Engineer: A loop methionine, surrounded by binder side chains, marks this site on the flowering-plant protein Vrn3.

The target sequence is MAGRDRDPLVVGRVVGDVLDPFVRTTNLRATFGNRTVSNGCELKPSMVAQQPRVEVGGNEMRTFYTLVMVDPDAPSPSDPNLREYLHWLVTDIPGTTGASFGQEVMCYESPRPTMGIHRFVLVLFQQLGRQTVYAPGWRQNFNTRDFAELYNLGPPVAAVYFNCQREAGSGGRRMYN

The starting 78-residue minibinder is PLTLASLTPSERRIYDDGRRLLYGIFRKQMRAQARAAGLGPEEMNSPEVEAAWLREFDEQWDEEYFLNFVATKLRQMQ

The predicted pose of the binder on its target:
């Protein structure tokens, strides 16, 4: 990766905190309503309350992809003792389609940060073939690297992230269970 | 888990619509690949080629795949 210190994933420490360095080889586009995620953009909790439309690149439907969405800053960026918190896990996504054709292993849980600015990272992996992925028992302390190794997913093929913080005037209630 | 026999009529429509949509995308890609490989319309429209594409599709996107698709859609509608 030429210009690594200017890469938004490196600047935002997504490379480091969640991922090892990788080469982007596949398109990944996530859209909340009419807002397409660009690395480091800020989206309000109300804007991300419902799952995004996710488009996956690749060359053909015979290639399958796994999408992972995590918060490495849970419950707060100053003391992220739930790192990483798993928000969404979708597998068997046919290439050139989107998350809506995949198998949802862990359903989308809305970002609801209560303290500080959290990064929400979407990571795309290319599968070796269709495979059974078992839901984790819980969302907290998920390890994206270990998950990828367990299911033989190789390095990431794409990633994007957005920042999110508590909205002024929201209820702000925390339901970590 | 869902079985094909257990689907309500509305759930079966989700299954069939999903399969139809996904096959449409697959077939379009197969035709583009065939065209790039030099096949003409007569060859691409042959029953043998169409049957081969459908057979491959059904092997890759089988009943279990579309039952899971239905389950996901039902969960998202709640």

Analyst: Every structure and binding outcome here is predicted by computation rather than measured.

Engineer: Can I order the binder's loop replacement W61Y without worrying about losing binding?

Analyst: Yes, predicted binding improves greatly. Tryptophan lies against target M61, R62 and F64. Tyrosine keeps M61 and F64, trades R62 for P94, and hydrogen-bonds to the M61 backbone. Binder T72 also gains contact with target E104, so the smaller ring may let the binder seat better. W61Y enters the running best.

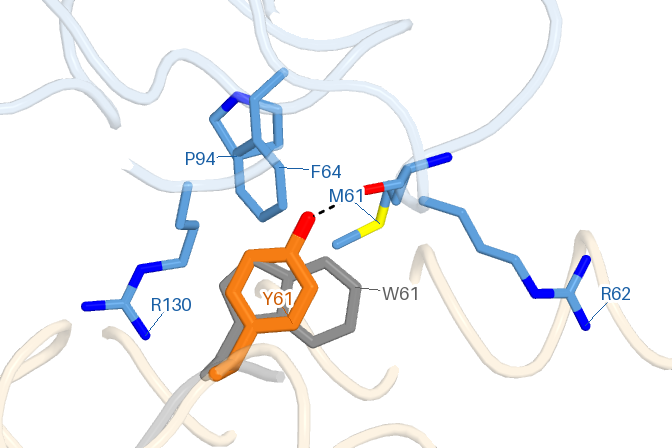
W61Y near target M61, R62, F64, P94 and R130, with the old side chain gray, the new one orange and target residues blue. Throughout, dashed lines are the polar contacts of just the one model drawn; some don't hold up in repeat predictions, and the text doesn't count them.

Engineer: Would Q33E, in helix 1, help or hurt the interaction?

Analyst: It is predicted to help. A hydrogen bond to target R62 becomes a salt bridge, which apparently outweighs repulsion from nearby target E60. Q33E is carried forward.

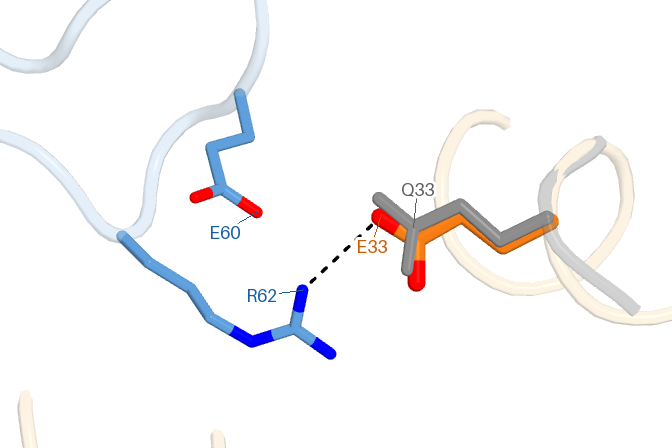
Q33E beside target E60 and R62.

Engineer: Does Q60L, in helix 3, weaken binding?

Analyst: No, it strengthens modelled binding. Both residues rest against target R62 and hydrogen-bond through their backbone to target R130, so the contacts leave the gain unexplained. Leucine may better suit the arginine's nonpolar stem. Q60L joins the running best.

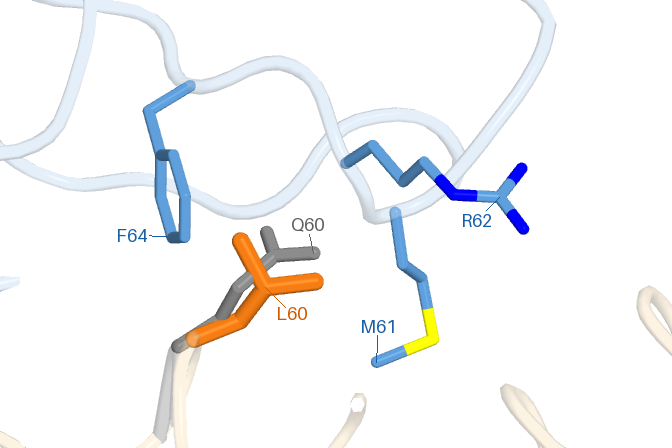
Q60L with target M61, R62 and F64.

Engineer: Tell me whether R75H, in helix 4, improves affinity.

Analyst: No, expected affinity is steady. Arginine makes a salt bridge with target E104 and bonds to its backbone, while histidine leans on target C107 instead. The new contact may offset the loss. The running best keeps R75.

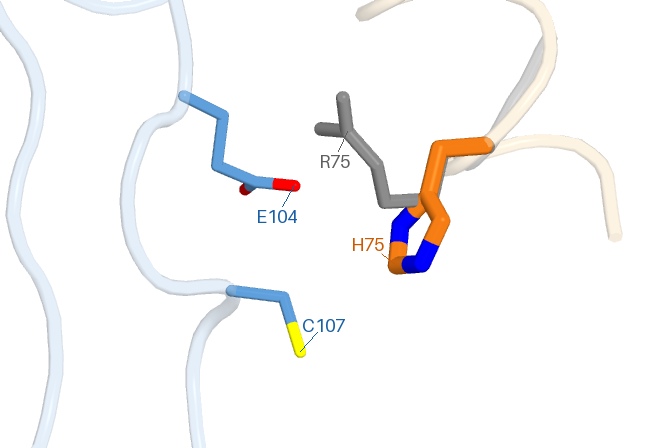
R75H with target E104 and C107.

Engineer: Is Y61R, back in the loop, predicted to strengthen or weaken binding?

Analyst: It is predicted to weaken it sharply. Arginine retains the bond to target M61's backbone and the contacts with target F64 and P94, but stops packing against M61. Binder Y65, T72 and K73 each lose a contact too. This position seems to need both the packing and the bond, which only tyrosine supplies among the three residues. Y61 stays.

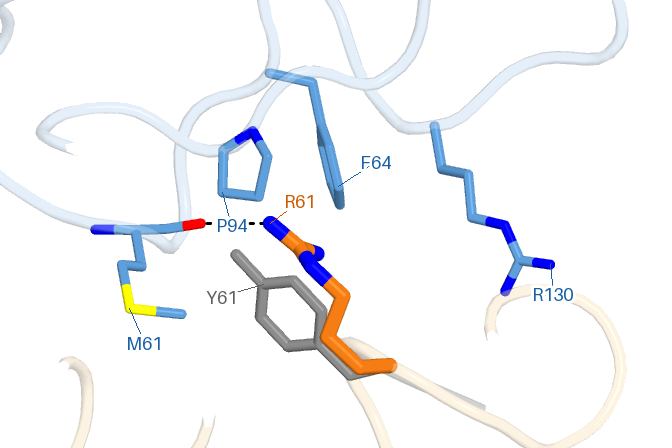
Y61R among target M61, F64, P94 and R130.

Engineer: Can I order F57S, in helix 3, without losing binding?

Analyst: No, computed binding drops. Phenylalanine only grazes target M61 and serine makes no lasting contact, while binder I25 gains one with target F101. That hardly explains the drop, though the ring may support the binder's own fold. F57 is retained.

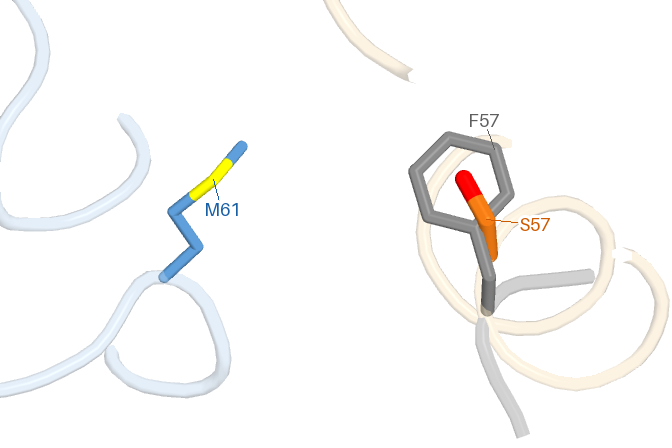
F57S near target M61.

Engineer: Would Q29V, in helix 1, help or hurt?

Analyst: Neither, really, in the prediction. Glutamine's hydrogen bonds to target T96 and the M61 backbone give way to valine packing against target E60 and M61. Binder I25 also reaches target F101, and binder E33 no longer sits close to E60. These changes plausibly cancel, and Q29 remains.

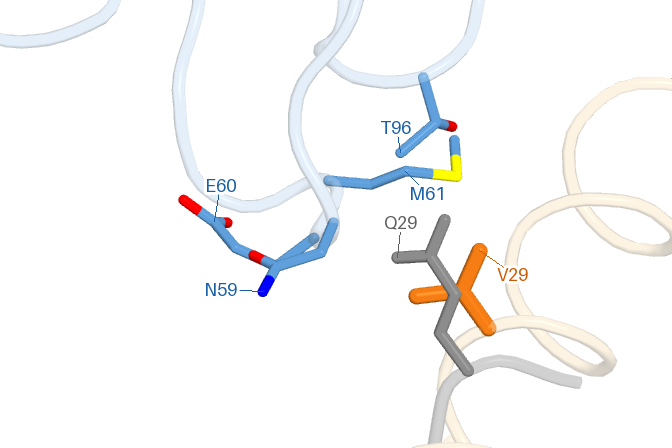
Q29V with target N59, E60, M61 and T96.

Engineer: Does E33R, in the same helix, weaken binding?

Analyst: Yes, it is predicted to. Arginine forms a salt bridge with target E60, but puts a positive charge beside target R62, glutamate's former partner. With glutamate ahead of both glutamine and arginine, complementing R62 appears to matter more. E33 stays.

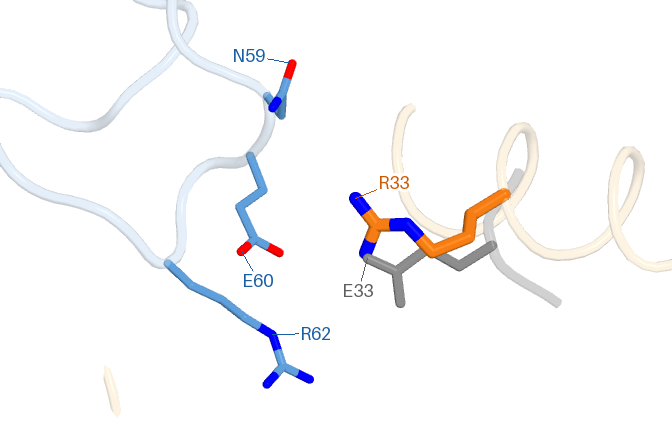
E33R near target N59, E60 and R62.

Engineer: Tell me whether T72R, in helix 4, raises affinity.

Analyst: No, modelled affinity is about the same. Threonine touches target E104 and bonds to its backbone. Arginine makes a salt bridge with E104 and bonds to the backbones of target A99, S100 and G102. However, binder K73 and Q76 lose their hydrogen bonds, so it may merely take over its neighbours' work. T72 is kept.

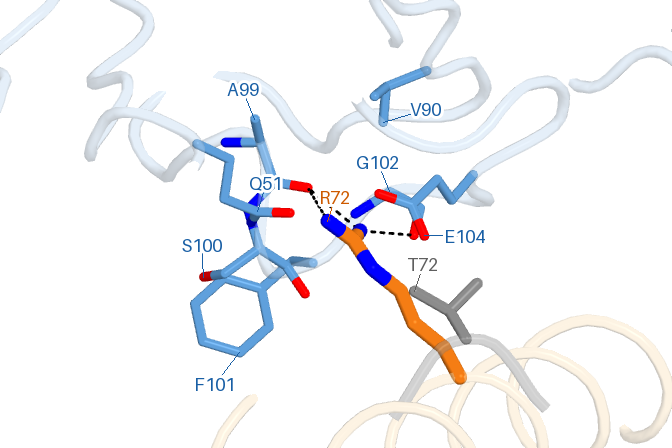
T72R with target Q51, V90, A99, S100, F101, G102 and E104.

Engineer: Is F69R, also in helix 4, predicted to strengthen or weaken binding?

Analyst: It is predicted to weaken it. Phenylalanine sits against target F101, whereas arginine only skims S100 and F101, and binder T72 and K73 lose bonds to the target backbone. A flexible, charged side chain probably covers that aromatic surface poorly. The running best keeps F69.

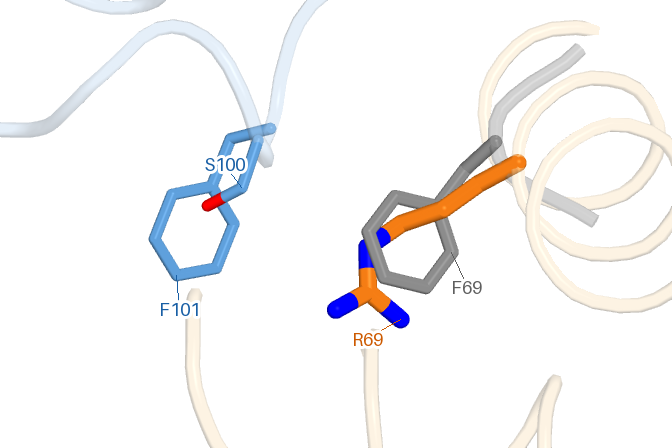
F69R beside target S100 and F101.

Engineer: Can I order E56Q, in helix 3, without sacrificing binding?

Analyst: Yes, binding is expected to hold steady. The salt bridge with target R62 fades to a glancing contact. Binder F26 replaces M30 against R62, and binder L60 reaches target F64, which may compensate. The replacement is not carried forward.

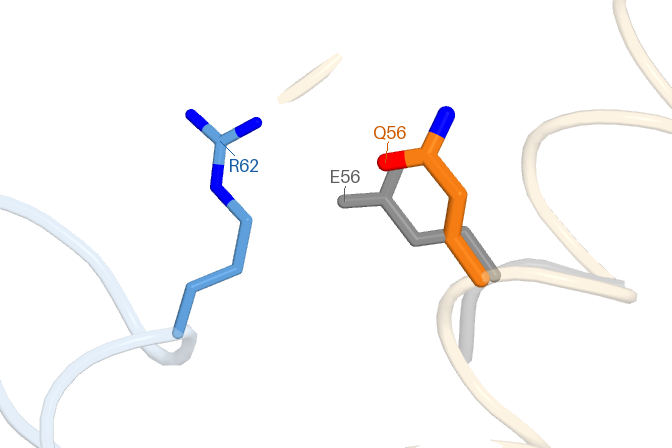
E56Q beside target R62.

Engineer: Would Y65F, in helix 4, help or hurt?

Analyst: Neither, as modelled. Removing the hydroxyl costs a hydrogen bond to target F101's backbone, but the ring stays against target R130 and adds P94. The ring may be the part that matters. Y65 remains.

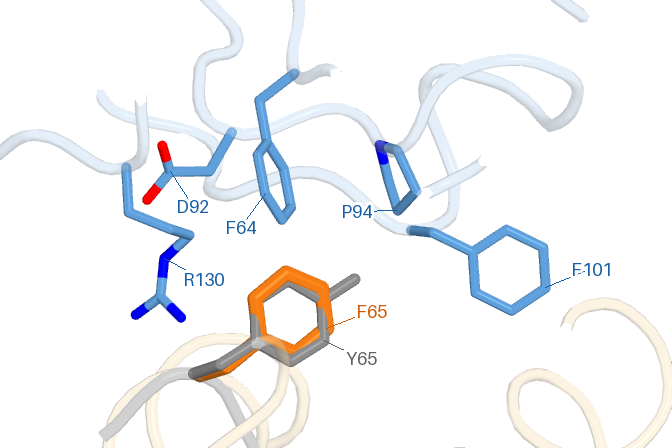
Y65F among target F64, D92, P94, F101 and R130.

Engineer: Does the neighbouring replacement E64Q weaken binding?

Analyst: No, predicted binding looks unaffected. Glutamate only brushes target R130 and T132, and glutamine brushes just R130, so the charge probably contributes little. E64 stays.

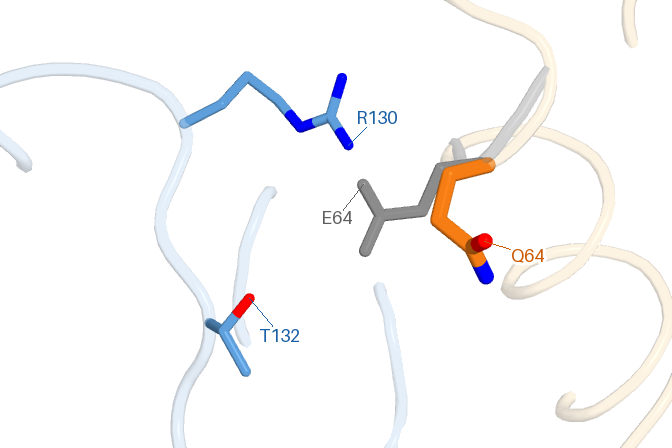
E64Q near target R130 and T132.

Engineer: Tell me whether E42A, in helix 2, improves affinity.

Analyst: No, computed affinity holds level. Neither side chain has a stable contact with the target, and this round leaves the running best unchanged.

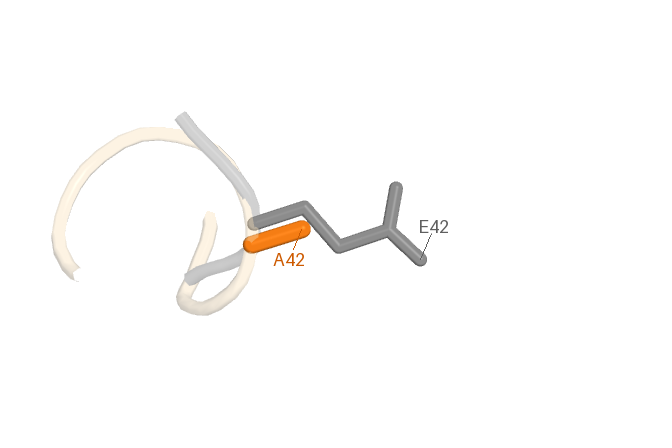
E42A, with no target residue close enough to draw.

Engineer: Is E64D, in helix 4, predicted to strengthen or weaken binding?

Analyst: Neither; predicted binding stays about the same. The shorter acid gives up a faint contact with target T132 and still grazes target R130, again suggesting a peripheral position. E64 is kept.

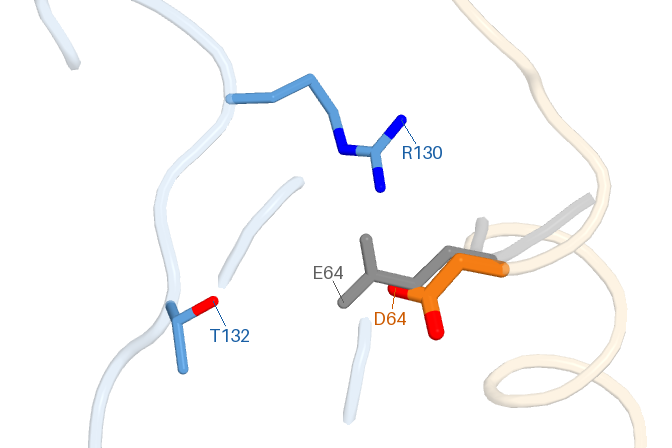
E64D near target R130 and T132.

Engineer: Which design comes out best overall?

Analyst: The one carrying W61Y, Q33E and Q60L, which is predicted to bind far better than the start, with a confidently modelled interface.

Its sequence is PLTLASLTPSERRIYDDGRRLLYGIFRKQMRAEARAAGLGPEEMNSPEVEAAWLREFDELYDEEYFLNFVATKLRQMQ

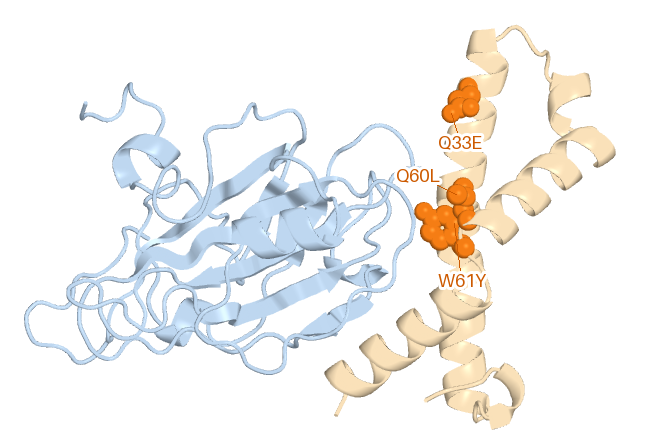
The whole final complex, with the target pale blue, the binder pale orange and the side chains that differ from the start as orange spheres.

Engineer: What does this target want from a binder?

Analyst: The predictions favor nonpolar cover for target M61 and F101, supplied by binder L21, L22, I25, F26 and F69. At binder position 61 they prefer tyrosine, which both packs against M61 and bonds to its backbone. Around target R62, they favor glutamate at binder position 33 and leucine at 60.

Helix 4 adds polar contacts along target S100 to E104, although the replacements at binder positions 65, 72 and 75 make little predicted difference, as do those at 29, 42, 56 and 64. Extra hydrogen bonds alone promise no gain. The predictions argue against arginine at binder positions 33, 61 and 69, and against shrinking F57 to serine, however little it touches the target.